Scientist: A loop proline sits amid the site on our target, 7,8-dihydroneopterin aldolase from Nitriliruptoria.

The target sequence is: MGAGDRIELVGLRAYGRHGVQPEEHTRGQPFVVDVTLSVDLRGAGASDALRDTVDYGALADRVRAAITDTRFDLIEALAEHVAGLALDEPRVEEASVRVAKPHAPVPADVGEVAVSVTRSRESAS

The starting binder, a nanobody, is: QVQLQESGGGLVQAGGSLRLSCAASGSTVSLYNSTWYRQAPGKQREWVATMTRDGSTTYASSVEGRFTLSRDNAKNTVYLQMNSLKPEDTAVYYCNLGRGYLSYWGQGTQVTVSS

The two are predicted to dock like this:
Amino acid sequence: MGAGDRIELVGLRAYGRHGVQPEEHTRGQPFVVDVTLSVDLRGAGASDALRDTVDYGALADRVRAAITDTRFDLIEALAEHVAGLALDEPRVEEASVRVAKPHAPVPADVGEVAVSVTRSRESAS
Amino acid sequence: QVQLQESGGGLVQAGGSLRLSCAASGSTVSLYNSTWYRQAPGKQREWVATMTRDGSTTYASSVEGRFTLSRDNAKNTVYLQMNSLKPEDTAVYYCNLGRGYLSYWGQGTQVTVSS
Repeated sequence: MGAGDRIELVGLRAYGRHGVQPEEHTRGQPFVVDVTLSVDLRGAGASDALRDTVDYGALADRVRAAITDTRFDLIEALAEHVAGLALDEPRVEEASVRVAKPHAPVPADVGEVAVSVTRSRESAS
Repeated sequence: QVQLQESGGGLVQAGGSLRLSCAASGSTVSLYNSTWYRQAPGKQREWVATMTRDGSTTYASSVEGRFTLSRDNAKNTVYLQMNSLKPEDTAVYYCNLGRGYLSYWGQGTQVTVSS
């Protein structure tokens, strides 16, 4: 892979019900998701054509819907799910996903709880 | 174990046609997005065309109107019909079955287009 070109969706905020605590299921909380896509951007940069790049607006909407319309015990699982959505875009070689709970109900005074995963098109076997 | 076998590559004159096949075993092609990529010597691998699980197709702008994807579920095979071939289409073509980050690759088939 050549240049390390990226598309970034930063600070996507939506309300969701992920977590293991009962109040997380019933009350919910905000989640903040960042998605970084490794994509060769040279073609789109030369052509100035929307068809030559990733439709990141549509992807952002699917990520927002994943936060609001699914329910996982672990934000690791939400991060896996979002990475899968990103990799369904055929131009994307690698996706990095960060899922944060800025108001996580933990017994310590932390600013937020977050997980980050990075996934690529490598064979599963 | 999912395995993919590409076939149908070869040498063809500019303006000619080829049909590539990607036969799958170990799983059903319709459970995945079916994608062709290609890689010419010294270049990065590029996306060519994708058929989503529901049968919808999309194509890179460089091949749209000339290449057509189809799927034969009874033969568990995806096809890439390549018409009006150009020397710029010369590459190794790879079949991919994918769903999210789950991905299976064939070993590739050489297509060479002479002027």

How does it meet that proline?

Colleague: The binder's Trp47 rests against the proline, Pro90, and neighboring Arg91, while its Tyr37 hydrogen-bonds to the Pro90 backbone and target Arg121. In the binder's CDR3 loop, the Gly100 backbone bonds to target Asp88, and Tyr101 meets target Glu80 and Arg119. All structures and binding effects here are computed, not measured. Numbering is sequential along each chain, with no antibody scheme.

Scientist: Call the best design so far the template. What happens with G100P and Y101K?

Colleague: Predicted affinity falls sharply. The mutant has no reliable placement, so its contacts cannot explain why. Proline may distort the backbone that meets target Asp88, and lysine may sit poorly beside target Arg119.

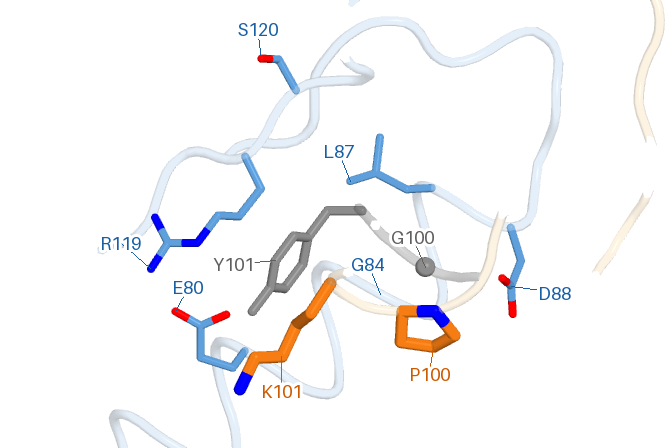
G100P and Y101K near target Glu80, Asp88 and Arg119, with old side chains gray, new ones orange and target residues blue. Throughout, dashed lines are the polar contacts of just the one model drawn; a bond that most other predictions lack is treated as absent in the text.

Scientist: And G100W with Y104I, also in CDR3?

Colleague: That pair is expected to hurt badly, and again the pose is uncertain. Tyr104 only grazes target Ala124, so I suspect the bulky tryptophan, but the mutations are not separated.

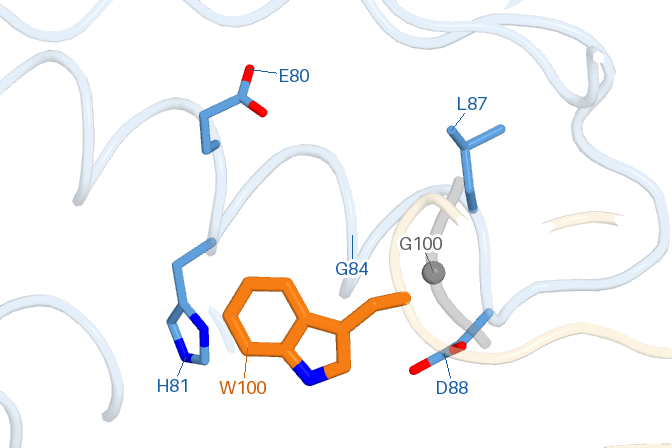
G100W laid onto the template's pose, near target His81, Gly84 and Asp88.

Scientist: What about T35N in CDR1 and T52K in CDR2?

Colleague: This mutant is predicted to bind better and becomes the template. Neither threonine has a lasting target contact. Asn35 just brushes target Pro90 and Lys52 holds nothing, so the contacts leave the gain unexplained.

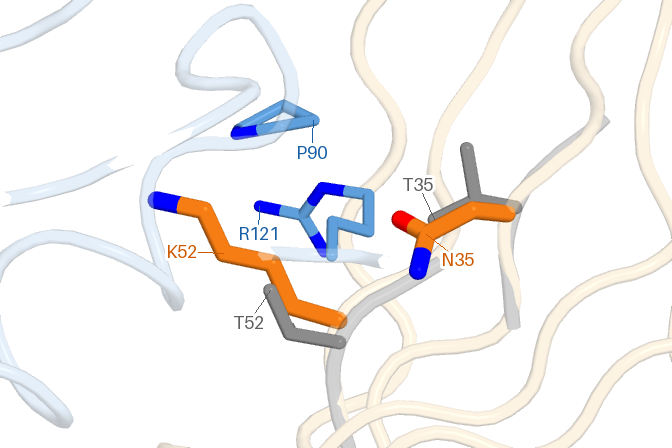
T35N and T52K, with target Pro90 and Arg121.

Scientist: How do G100A and S103V fare in CDR3?

Colleague: They are predicted to bind far worse. The template's Ser103 lightly touches target Arg121, but the mutant has no dependable pose to compare. Even a methyl group at position 100 may be too much, though valine could contribute.

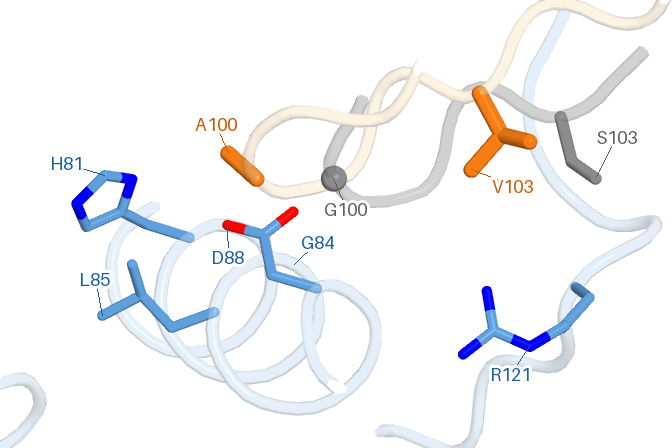
G100A and S103V near target Gly84, Asp88 and Arg121.

Scientist: What do N35Y and Y101H do?

Colleague: Predicted affinity rises, and both enter the template. Tyr35 reaches further than asparagine, laying its ring against target Pro90 and hydrogen-bonding to the target's Asp88 backbone. Where Tyr101 now only leans on target Glu80, His101 also bonds to it and contacts target Arg119. Elsewhere, binder Asn33, Tyr59 and Ser103 gain hydrogen bonds while Gln44 and Gly100 lose theirs, so neither mutation earns sole credit.

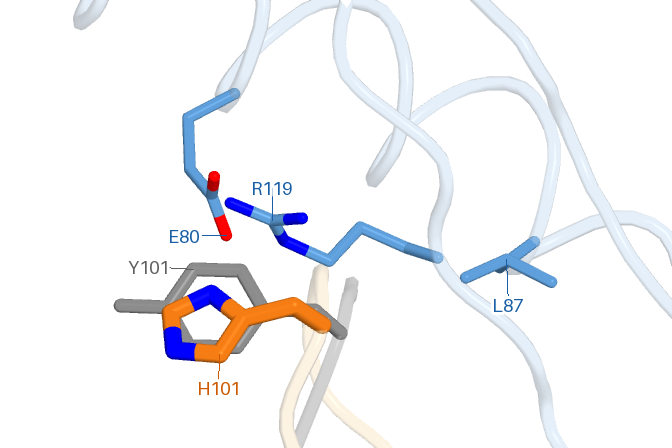
Y101H beside target Glu80, Leu87 and Arg119.

Scientist: And Y35F with G100L?

Colleague: They are expected to hurt greatly, and no trustworthy pose emerges. Phenylalanine lacks the hydroxyl for bonding to the target's Asp88 backbone. Leucine may crowd the target helix at Gly84, Leu87 and Asp88, which glycine only skims.

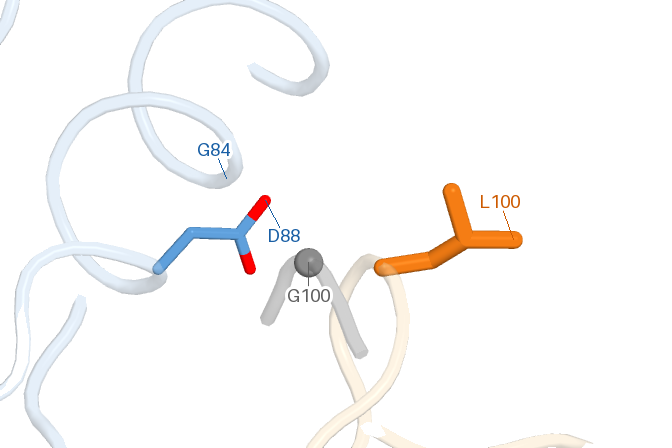
G100L laid onto the template's pose, beside target Gly84 and Asp88.

Scientist: What about Y59D in CDR2, together with H101V?

Colleague: These are expected to help, and the mutant becomes the template. Asp59 keeps tyrosine's backbone hydrogen bond to target Arg51 and adds a salt bridge to it. Val101 gives up histidine's bond to target Glu80 but nestles against Glu80, Ala83 and Arg119, whose nonpolar portions plausibly suit a compact hydrophobic group. In the binder, Ser61 also bonds to target Arg51, and Gly100 regains its bond to target Asp88 as Asn33 loses its own.

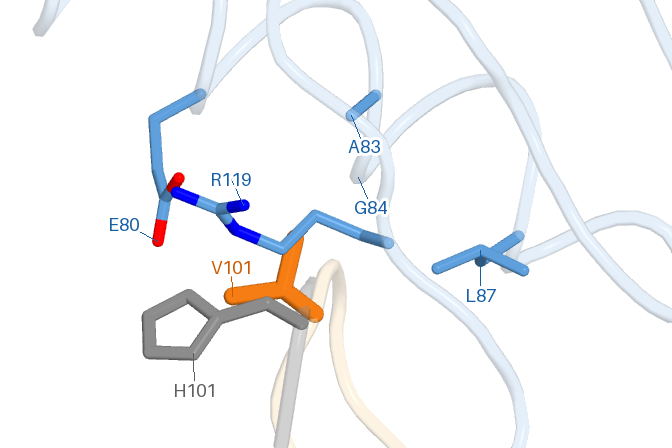
H101V among target Glu80, Ala83, Leu87 and Arg119.

Scientist: How does Y35R with S103V compare?

Colleague: It is predicted to bind worse. Arg35 bonds to the target's Leu87 backbone and forms a salt bridge with Asp88, but loses the packing against Pro90 and brings positive charge near target Arg121. Those costs may outweigh the gains, including Val103's closer contact with target Arg121 and backbone bond to Ala124.

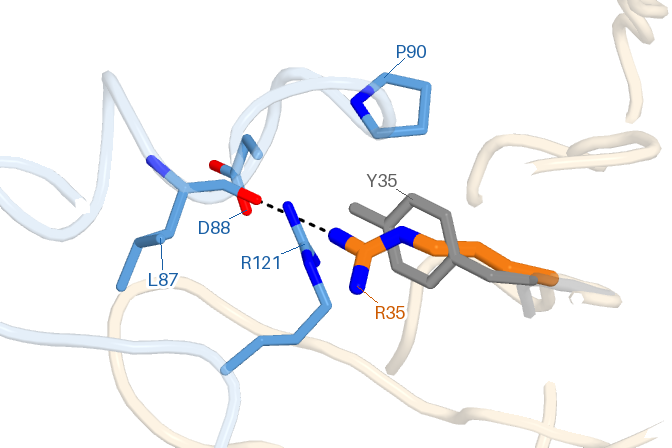
Y35R near target Leu87, Asp88, Pro90 and Arg121.

Scientist: And D59E with G100Y?

Colleague: Predicted affinity falls steeply. Glu59 keeps the negative charge yet loses both the salt bridge and the backbone bond to target Arg51, suggesting that length matters. Tyr100 retains the backbone bond to target Asp88 and presses against Gly84, so that bond is not enough to protect the design.

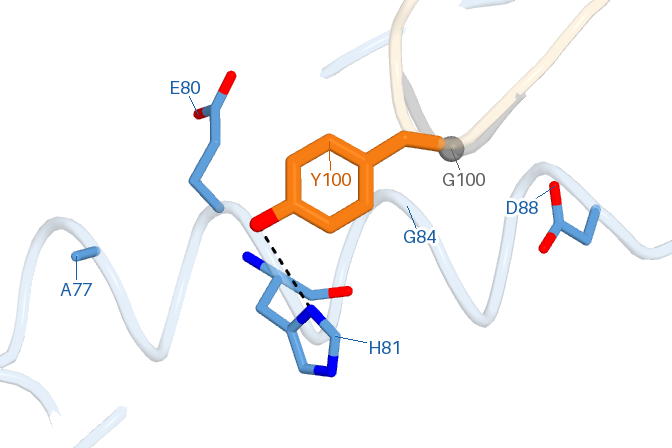
G100Y beside target His81, Gly84 and Asp88.

Scientist: What follows from G100R and S103E?

Colleague: The mutant is predicted to bind much worse, which its new contacts do not explain. Arg100 keeps the bond to target Asp88 and adds one to His81, while Glu103 forms a salt bridge with target Arg121. Losses elsewhere may matter: binder Tyr37 and Val101 stop packing against target Arg121 and Glu80, respectively, and binder Ser61 loses its bond to target Arg51.

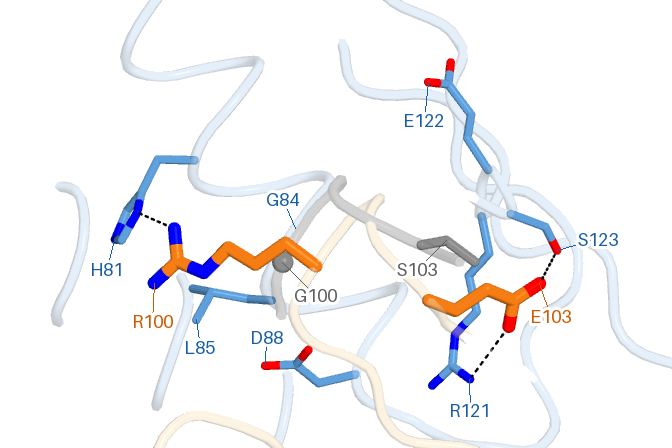
G100R and S103E with target His81, Asp88, Arg121 and Ser123.

Scientist: What about Y35P and G100P?

Colleague: Expect them to hurt severely. Both positions lose their hydrogen bonds to target Asp88 and keep only glancing contacts, and binder Val101 comes away from target Ala83 and Arg119. Proline restricts the backbone and has no amide hydrogen to donate, which could unsettle CDR3.

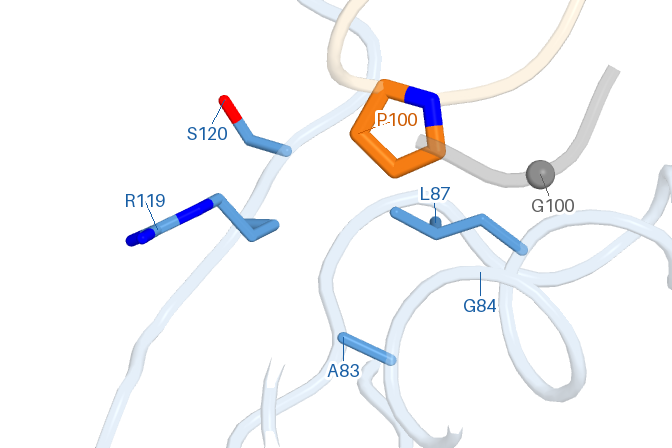
G100P, with the template laid onto the mutant's pose, near target Ala83, Gly84 and Leu87.

Scientist: And lysines, Y35K and V101K?

Colleague: Predicted affinity falls a long way. Lys35 loses tyrosine's hold on target Asp88 and Pro90 and sits near the like charge of Arg121. Lys101 trades valine's packing for faint contact with target Glu80 and Gly84. Long, positive side chains seem ill suited to these arginine-bordered patches.

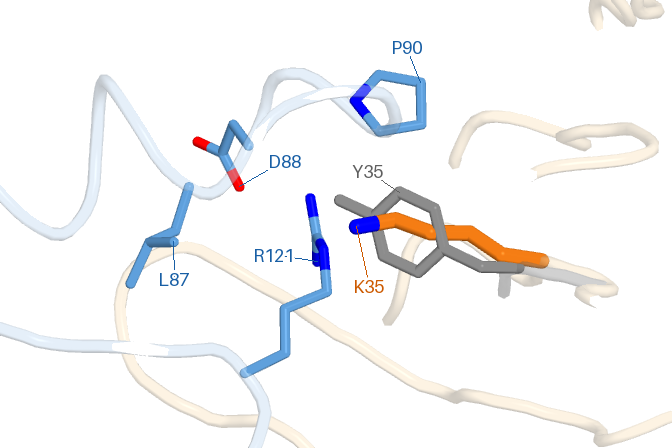
Y35K near target Asp88, Pro90 and Arg121.

Scientist: How about N33D in CDR1, with D59Y?

Colleague: That combination is expected to hurt. Restoring Tyr59 keeps the backbone bond to target Arg51 but removes the salt bridge. Asp33 puts a negative charge beside target Asp88, which neutral asparagine only brushes. Either could account for the loss.

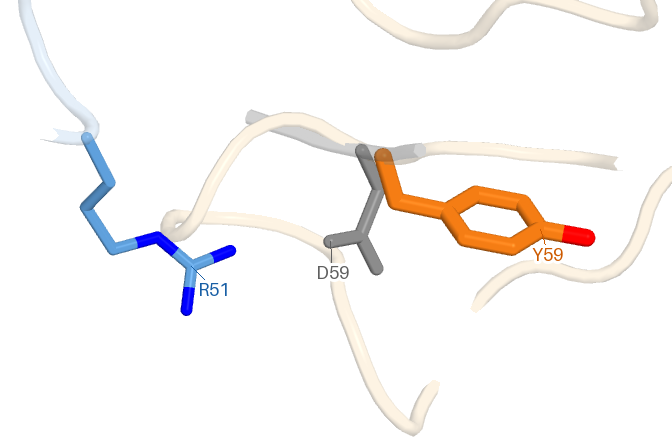
D59Y beside target Arg51.

Scientist: And N33G with D59R?

Colleague: This mutant is also predicted to bind worse. Gly33 drops the light touch on target Asp88. Arg59 keeps the backbone bond to target Arg51 but cannot pair with its charge, and binder Ser61 loses its bond there. That again suggests aspartate's side chain is useful at position 59.

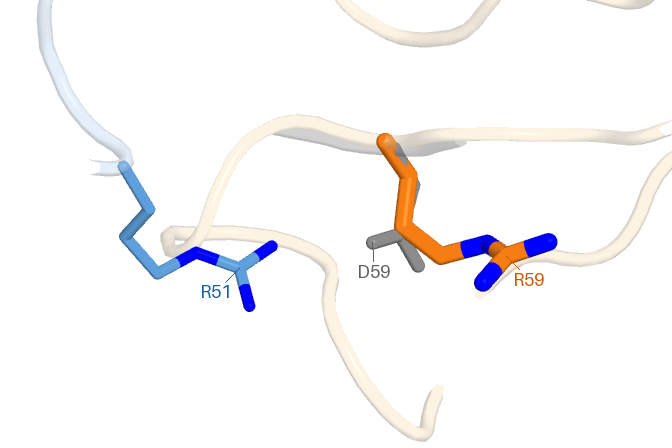
D59R beside target Arg51.

Scientist: What do K52T and V101Y, both starting residues, give?

Colleague: Predicted affinity falls. Position 52 has no stable target contact either way. Tyr101 still lies against target Glu80 and Arg119 but misses Ala83, and binder Gly100 loses its bond to target Asp88, though binder Asn33 gains one. The larger ring may shift CDR3, but an indirect role for Lys52 remains possible.

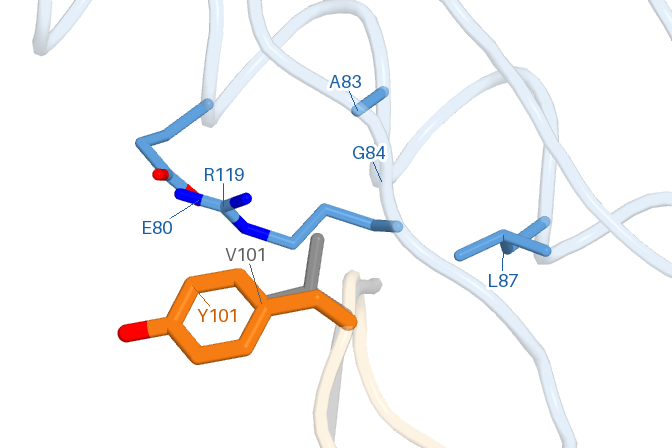
V101Y among target Glu80, Ala83 and Arg119.

Scientist: And G100Y with V101H?

Colleague: They are predicted to bind far worse. Tyr100 leans on target His81 and loses the bond to Asp88, while His101 scarcely reaches target Glu80 and Gly84. Histidine packs well in an earlier template with Gly100, so the tyrosine probably displaces the loop.

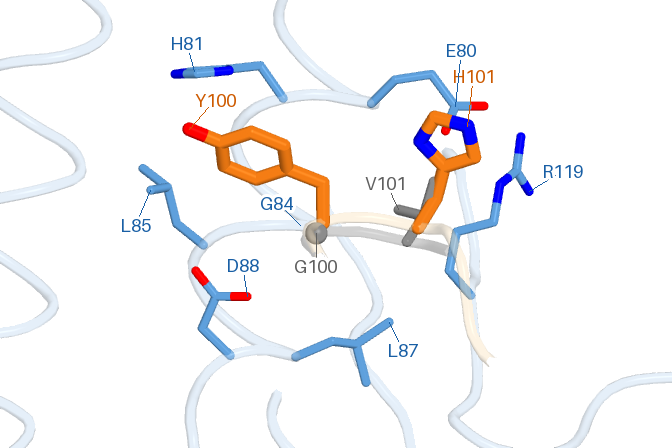
G100Y and V101H near target Glu80, His81, Gly84 and Asp88.

Scientist: What about Y35T with N96S, at the base of CDR3?

Colleague: The pair is expected to hurt. Thr35 loses the bond to target Asp88 and hardly meets Pro90, presumably because it is too short. Ser96 gives up asparagine's marginal contact with target Arg121. The template stays.

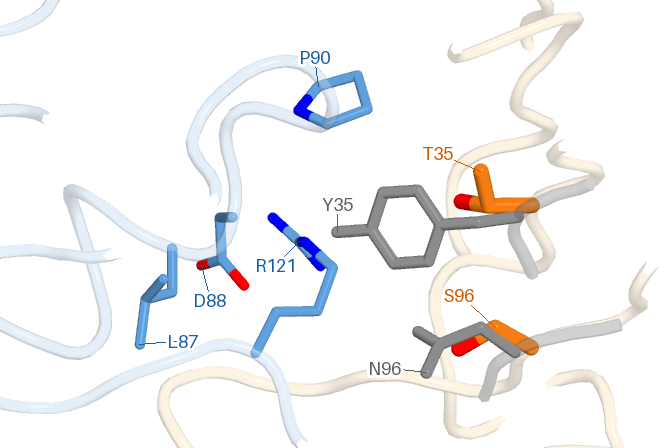
Y35T and N96S with target Asp88, Pro90 and Arg121.

Scientist: Which design is best overall?

Colleague: The template carrying T35Y, T52K, Y59D and Y101V relative to the start. It is predicted to bind far better than the starting nanobody, with a confidently modelled interface.

Its sequence is: QVQLQESGGGLVQAGGSLRLSCAASGSTVSLYNSYWYRQAPGKQREWVATMKRDGSTTDASSVEGRFTLSRDNAKNTVYLQMNSLKPEDTAVYYCNLGRGVLSYWGQGTQVTVSS

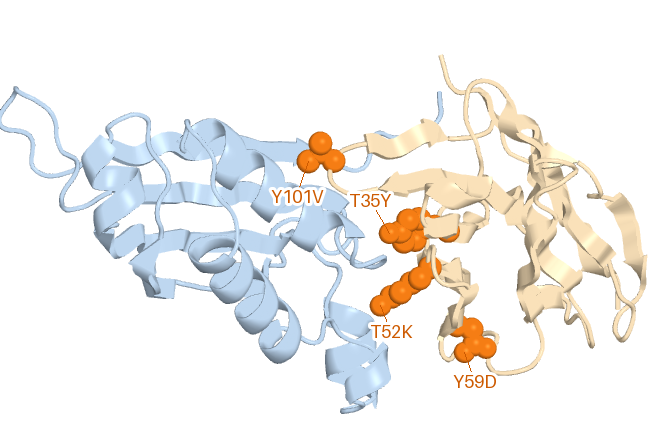
The whole final complex, with the target pale blue, the binder pale orange and side chains that differ from the start as orange spheres.

Scientist: So what does this target want from a binder?

Colleague: Since the mutations come in pairs, each preference is an inference. The predictions favor tyrosine at binder position 35, with a ring for target Pro90 and a hydroxyl for the Asp88 backbone. They favor aspartate at 59, facing target Arg51, and a compact hydrophobic valine at 101, against target Glu80, Ala83 and Arg119. The binder's framework supports these: aromatic Tyr37, Trp47 and Trp105 cover the target loops around Pro90 and Arg121, while polar Ser61 and acidic Glu64 help hold target Arg51.

Above all, the predictions favor keeping binder Gly100. Every mutant replacing it is predicted to bind far worse, perhaps because CDR3 needs glycine's small size or flexibility beside the target helix. They also argue against positive or short side chains at 35, lysine or tyrosine at 101, negative charge at 33, and replacing Asp59, even with glutamate.